# A nanobody on the helices of a phasin domain protein

The surface covered by this nanobody was a helical face of a bacterial phasin domain-containing protein. It mixed glutamates and glutamines with basic side chains and nonpolar patches of tryptophan, valine and isoleucine.

Target sequence: MKDWTSSRERYLREPVSNRLGELAANLARIKSFSRNDLNCDAVASLIEESKFFIEWTAMDAGIDRAAELVEMQVQLARWQLSWKSISADYSQRMKVAEQAKAWSDIVLEMSGLLSEPVPRHSRG

Starting nanobody: QLQLVESGGGLVQAGGSMRLSCAASGTLDVGTMGWHRQAPGKQRELVAKIFKRRPEYDDSVKGRFTISRDNTKNTVYLQMNSLKVEDTAVYYCAADPFYDLSKEYWGQGTQVTVSS

Modelled complex:
Amino acid sequence: MKDWTSSRERYLREPVSNRLGELAANLARIKSFSRNDLNCDAVASLIEESKFFIEWTAMDAGIDRAAELVEMQVQLARWQLSWKSISADYSQRMKVAEQAKAWSDIVLEMSGLLSEPVPRHSRG
Amino acid sequence: QLQLVESGGGLVQAGGSMRLSCAASGTLDVGTMGWHRQAPGKQRELVAKIFKRRPEYDDSVKGRFTISRDNTKNTVYLQMNSLKVEDTAVYYCAADPFYDLSKEYWGQGTQVTVSS
Repeated sequence: MKDWTSSRERYLREPVSNRLGELAANLARIKSFSRNDLNCDAVASLIEESKFFIEWTAMDAGIDRAAELVEMQVQLARWQLSWKSISADYSQRMKVAEQAKAWSDIVLEMSGLLSEPVPRHSRG
Repeated sequence: QLQLVESGGGLVQAGGSMRLSCAASGTLDVGTMGWHRQAPGKQRELVAKIFKRRPEYDDSVKGRFTISRDNTKNTVYLQMNSLKVEDTAVYYCAADPFYDLSKEYWGQGTQVTVSS
């Protein structure tokens, strides 16, 4: 039923920092898309994918980061189970957007991508 | 059940400082806490909010107000510096439970009056 085998293999080939970066990007998309009720299906897909990103990365993140990620995963699961009613209610969608933004910032900080010198991309 | 108890309001001269406190009592895990204000004749507006260690501020107070949170006491603080007459309002503490998007909790409000 949940056959994500090739997506999981691709994701796991990335270092933990990049995996967390991808999760942060998904959470930012949840924030952006939740503002528009026409994006209901797209947000549901992003929620599901974000749950899997956490599942695949938490064991590699160290205990403290794993604990925070699992908290997010539980809440994402609660959103998924109630998504029809949440997405129909403007106030609840805005709370999802706010929470997803906050999680995106936390996950990006966990990744270390912002606190490290910019990789040698200035060389093209 | 979650109850929010605000303290710290009152009268202060322009340019002065004031600290508001809001303690959340009860058994619920609280996600985001924050402060809103309502000036006479205006709609209630966000002042500052905090989730875990990440604050967010309205542009009108950025640099003058600081929100902080003591998780061991489940208490949020608003340090208000360089107060202006236009900061005069009723300030309300707000909390959103982590697990239930259909709920939000509000304090009774505390008056802050900034005189010139």

All structures were computed, and every effect reflects how a prediction rated the interface rather than a measurement. Each step was compared with the baseline, the best design up to that point. Residues are numbered sequentially along each chain, not by an antibody scheme.

## CDR3 along the helices

Step 1 was Y99T, at a CDR3 tyrosine that rested against the target's Arg78. Predicted affinity decreased. The variant could not be placed reliably on the target, perhaps because threonine was too short to lie along the arginine.

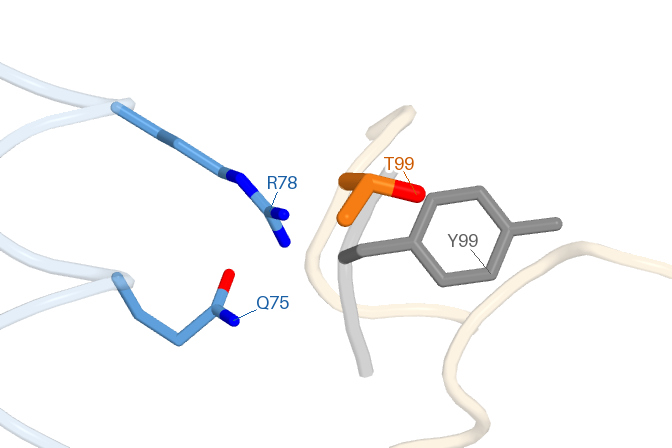
Y99T near the target's Gln75 and Arg78, with the old side chain gray, the new one orange and target residues blue. Dashes in these pictures mark polar contacts in a single prediction; only those that persist from model to model count as bonds in the text.

Step 2 combined F98L and E104T. The binder's Phe98 had touched the target's Trp103 and made a backbone hydrogen bond to its Gln75, while the binder's Glu104 had formed a salt bridge with the target's Lys95. This variant was expected to be a stronger binder and became the baseline. The new Leu98 lay against Gln75, and Thr104 hydrogen-bonded to Lys95. Neither substitution was tried alone, so the gain belonged to the pair.

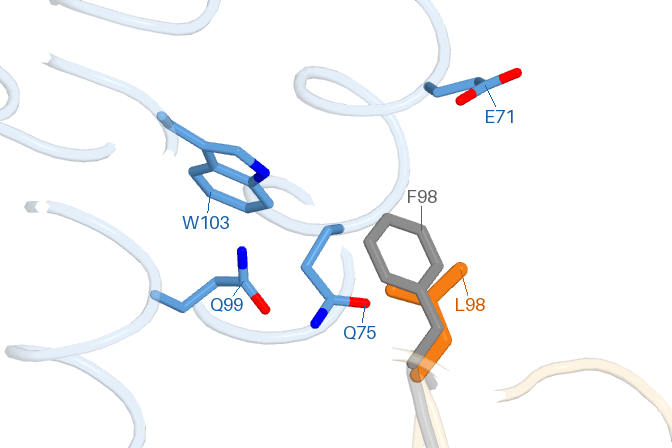
F98L among the target's Glu71, Gln75, Gln99 and Trp103.

In step 3, L101M replaced a leucine that sat among the target's Trp79, Ile86, Gln92 and Lys95, with a backbone hydrogen bond to that lysine. The prediction was for a weaker binder. Methionine reached the target's Val96 but left Trp79 and Ile86, suggesting that branched leucine fitted this pocket better.

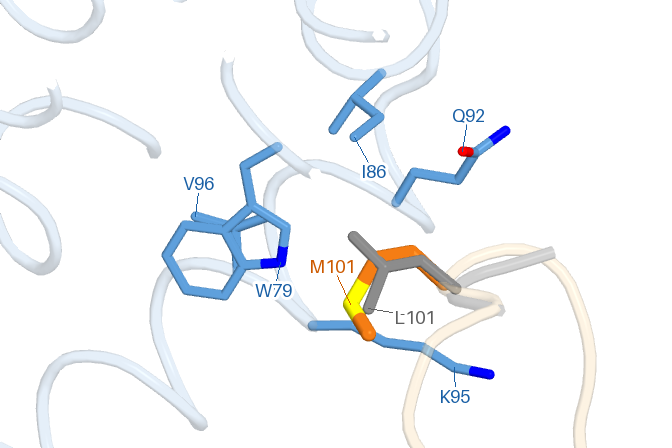
L101M with the target's Trp79, Ile86, Gln92, Lys95 and Val96.

Step 4, L101F, put a ring in place of the same pocket leucine. Predicted affinity fell sharply. Phenylalanine exchanged the target's Ile86 and Gln92 for Val96 and Gln99, and the binder's Lys103 lost its backbone hydrogen bond to the target's Lys95. In this baseline, the ring may have displaced the loop.

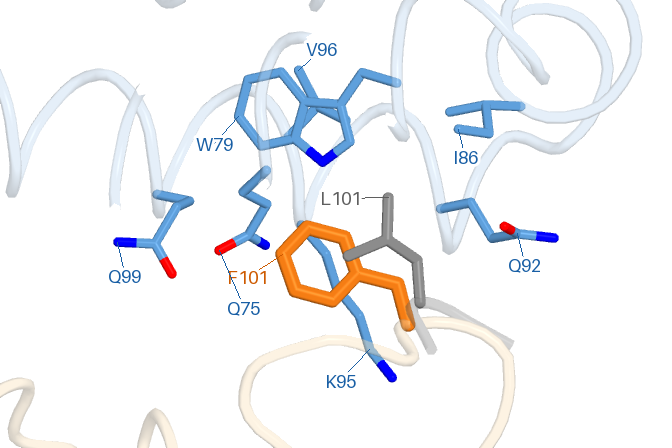
L101F with target residues including Trp79, Ile86, Lys95 and Gln99.

## CDR1 and the middle of the site

Step 5 made T32F, where the binder's threonine only grazed the target's Gln99. Predicted affinity increased, and the substitution was carried forward. Phe32 lay against the target's Glu98 and Gln99, probably covering nonpolar parts of their side chains that threonine could hardly reach.

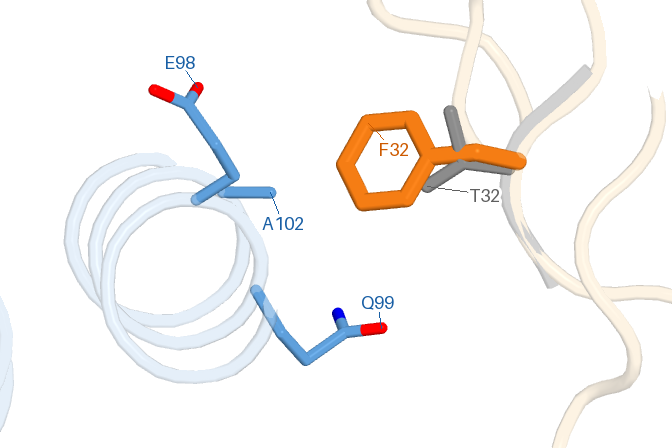
T32F beside the target's Glu98, Gln99 and Ala102.

## Charges and rings in CDR2 and CDR3

Step 6 paired K52D with Y99D. The binder's Lys52 had formed salt bridges with the target's Glu68 and Glu71, and its Tyr99 had leaned on the target's Val74, Gln75 and Arg78. A much weaker binder was predicted, with no dependable binding arrangement. Repulsion from the glutamates, loss of the ring, or both could have been responsible.

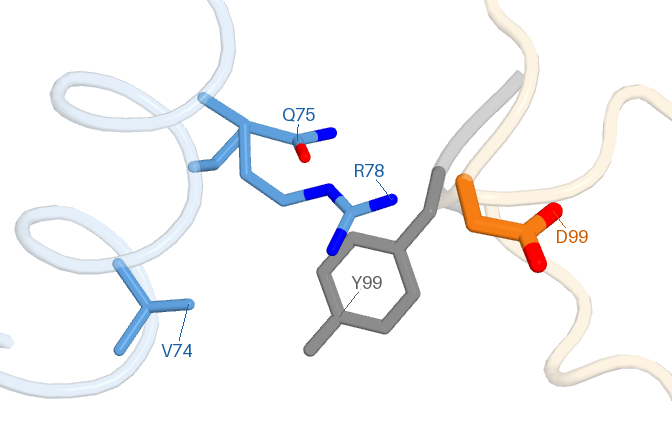
Y99D near the target's Val74, Gln75 and Arg78, with the variant laid onto the earlier design's pose.

Step 7, Y99W with L101Y, enlarged both the tyrosine beside the target's Arg78 and the leucine that reached its Ile86. Predicted affinity dropped steeply. Tryptophan kept the old tyrosine's partners, while Tyr101 hydrogen-bonded to the target's Gln75 and Trp79 and touched its Val96, but left Ile86. Crowding at either position may have outweighed the added hydrogen bonds.

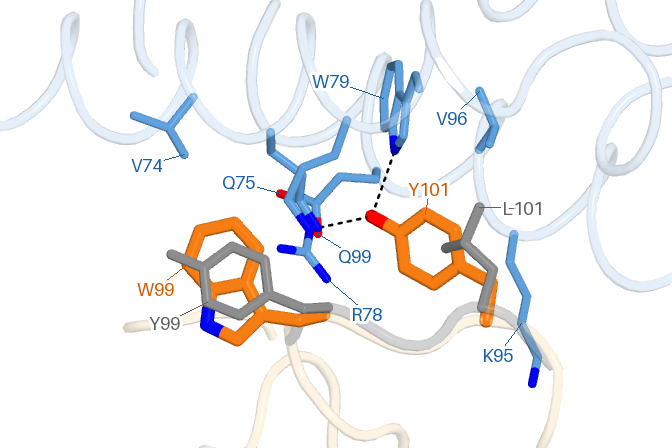
L101Y and Y99W with target residues including Gln75, Arg78, Trp79 and Lys95.

In step 8, D96Q replaced an aspartate that formed a salt bridge with the target's Lys95. The variant was expected to be a far weaker binder. Its position on the target became uncertain, suggesting that the charge pair helped anchor CDR3 in a way neutral glutamine could not.

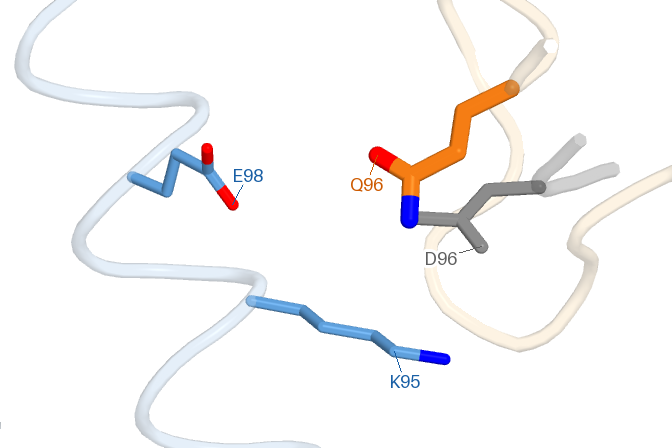
D96Q beside the target's Lys95 and Glu98.

Step 9 tried F51H on a CDR2 ring that contacted the target's Gln99, Trp103 and Ile106. A large decrease in predicted affinity followed. Histidine hydrogen-bonded to Gln99 and touched the target's Ala102, but gave up Trp103 and Ile106. The binder's Phe32 also shifted from Gln99 to Ala102, and its Arg54 left Ile106. This nonpolar patch probably suited a smaller, polar ring poorly.

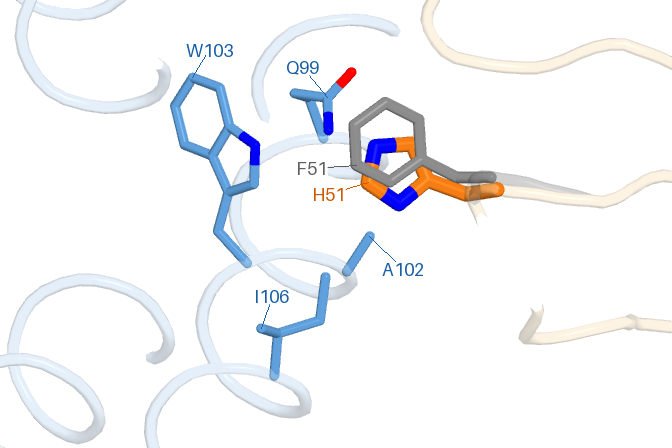
F51H with the target's Gln99, Ala102, Trp103 and Ile106.

Step 10 was T104W, at the threonine hydrogen-bonded to the target's Lys95. Binding was predicted to be much weaker. Tryptophan lay against the lysine without that bond, and among other shifts the binder's Leu101 lost the target's Trp79. Bulk seemed a poor substitute for a polar partner.

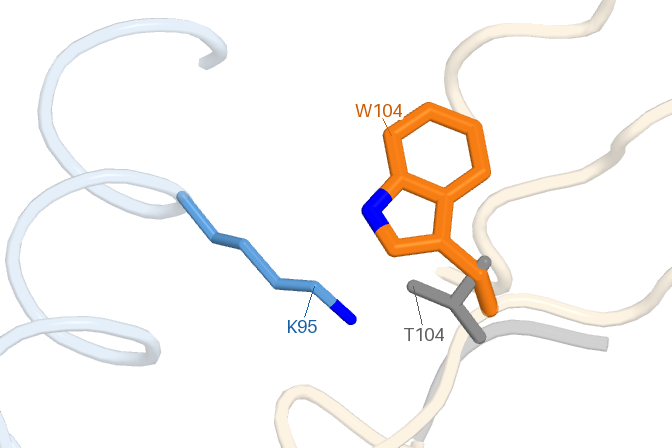
T104W next to the target's Lys95.

Step 11 joined R54K to L101F. The binder's Arg54 had touched the target's Asp105 and Ile106 and formed a salt bridge with its Glu109, while the leucine occupied its usual pocket. Predicted affinity was essentially unchanged, and the baseline stayed. Lys54 kept the arginine's contacts, and Phe101 again missed the target's Ile86. Elsewhere, the binder's Arg53 gained salt bridges to the target's Glu68 and Glu109, and the binder's Lys52 reached Ile106. These may have offset a cost of the ring, although the baseline had also acquired Phe32 since step 4.

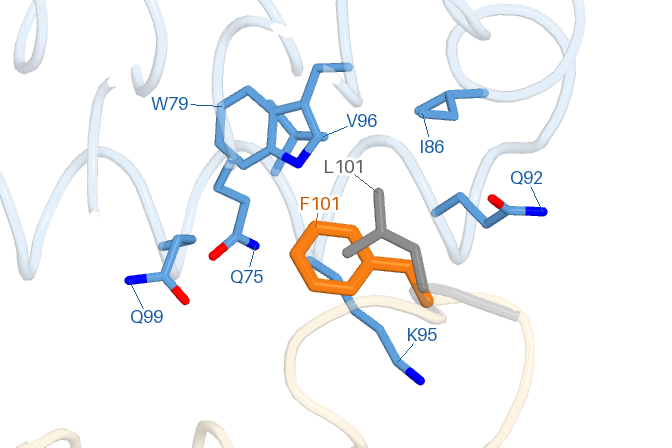
L101F among target residues including Trp79, Ile86, Gln92 and Val96.

## Around the target's Arg78 and Lys95

In step 12, Y99I replaced the ring lying across the target's Val74, Gln75 and Arg78. The result was expected to be a weaker binder. Isoleucine retained only Arg78, so nonpolar character without tyrosine's breadth appeared insufficient.

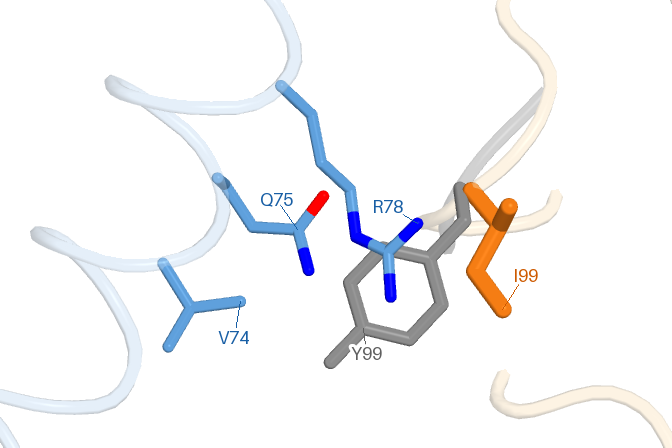
Y99I beside the target's Val74, Gln75 and Arg78.

Step 13 combined L101M and T104V, changing the pocket leucine and the threonine, both hydrogen-bonded to the target's Lys95. Predicted affinity decreased greatly. Met101 lost its backbone hydrogen bond and the target's Ile86, and Val104 scarcely reached Lys95. Valine resembles threonine without the hydroxyl, whose loss may have added to the cost of methionine seen earlier.

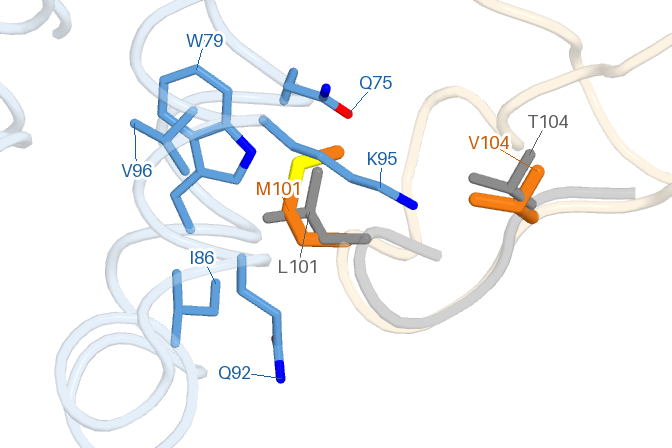
L101M and T104V with target residues including Trp79, Ile86 and Lys95.

Step 14 introduced L101R and S102D, at the pocket leucine and a serine that only brushed the target's Gln92 and Lys95. The prediction was for a far weaker binder, and no reliable placement emerged. Burying arginine's charge was a plausible cause, but the aspartate's effect could not be separated.

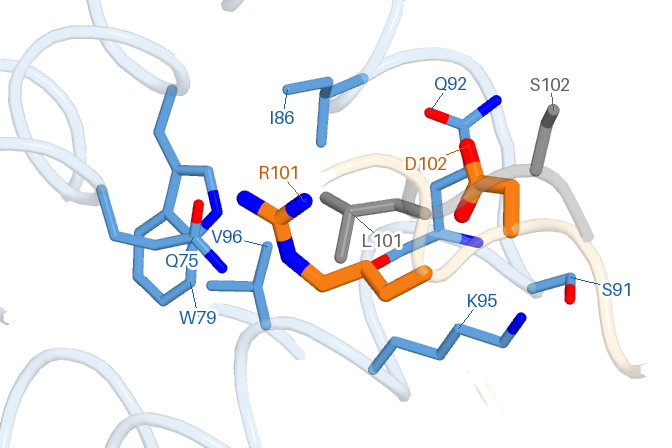
L101R and S102D laid onto the earlier design's pose, near the target's Trp79, Ile86, Gln92 and Lys95.

## Salt bridges across the interface

Step 15, K49N, replaced a lysine paired with the target's Glu98. Predicted affinity held about level, and the baseline kept its lysine. Asparagine hydrogen-bonded to the same glutamate, which apparently served about as well as the salt bridge.

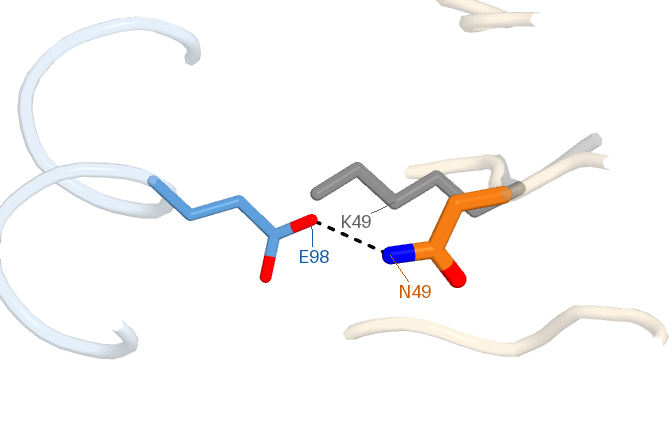
K49N next to the target's Glu98.

Step 16 made R54Q, at the arginine that paired with the target's Glu109 and touched its Asp105 and Ile106. Predicted affinity rose, making this the baseline. Gln54 lay against the target's Ala102, Asp105 and Ile106. As in step 11, the binder's Arg53 paired with the target's Glu68 and Glu109, and the binder's Lys52 reached Ile106. Meanwhile, the binder's Phe51 and Leu101 left the target's Ile106 and Trp79, respectively. A neutral neighbor may have let Arg53 engage the glutamates with less competition than arginine or lysine allowed.

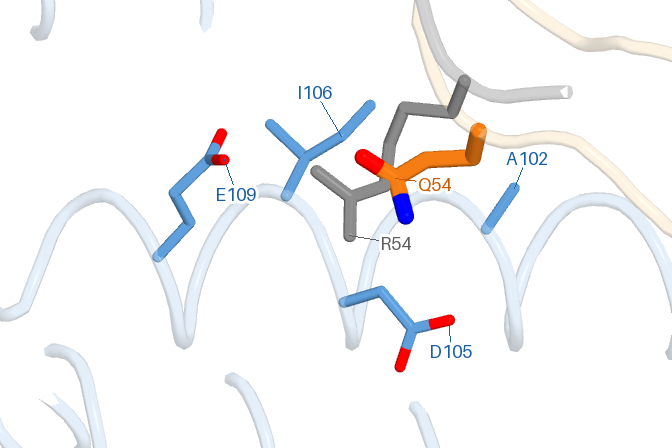
R54Q with the target's Ala102, Asp105, Ile106 and Glu109.

Step 17 applied D96Q to this baseline, where the aspartate still paired with the target's Lys95. Predicted affinity fell a long way. The binding arrangement was again uncertain, supporting an anchoring role for that salt bridge.

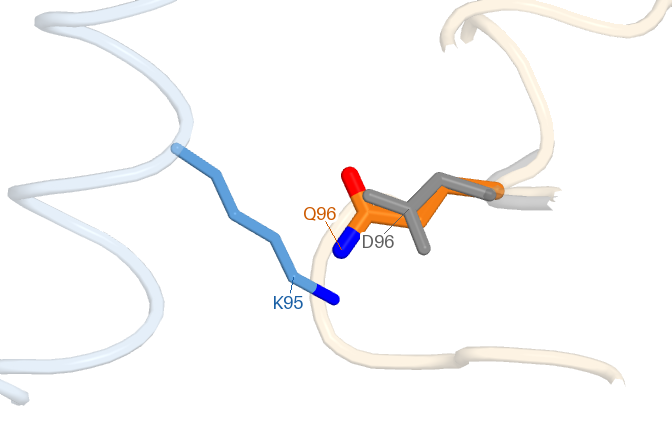
D96Q near the target's Lys95, with the variant laid onto the earlier design's pose.

## The whole interface

The best design came from step 16. It carried T32F, R54Q, F98L and E104T, and was expected to be a far stronger binder than the start, with a confidently predicted interface.

Final nanobody: QLQLVESGGGLVQAGGSMRLSCAASGTLDVGFMGWHRQAPGKQRELVAKIFKRQPEYDDSVKGRFTISRDNTKNTVYLQMNSLKVEDTAVYYCAADPLYDLSKTYWGQGTQVTVSS

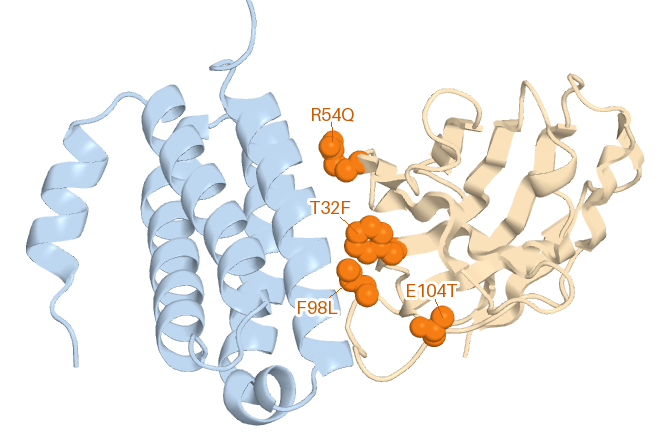
The final complex, with the target pale blue, the binder pale orange and side chains that differ from the start as orange spheres.

The predictions favored surrounding the target's Lys95 with polar partners from the binder: the charge of Asp96, the hydroxyl of Thr104 (introduced together with Leu98), and backbone hydrogen bonds from Leu101 and Lys103. Leucine was the preferred side chain at binder position 101, where it alone reached the target's Ile86.

They also favored aromatic rings on the binder, with Phe32 over the target's Glu98 and Gln99, Phe51 against its Trp103, and Tyr99 along its Arg78. The target's Glu68, Glu71 and Glu109 suited positive charges at binder positions 52 and 53, beside a neutral glutamine at 54. Position 49 accepted lysine or asparagine.

The changes to avoid in the binder, by these predictions, were neutralizing Asp96, putting a polar ring at 51, shrinking Tyr99 and replacing Thr104 with a nonpolar side chain. Bulk or charge at 101 and an acid at 52 also looked risky, although much of that evidence came from paired substitutions.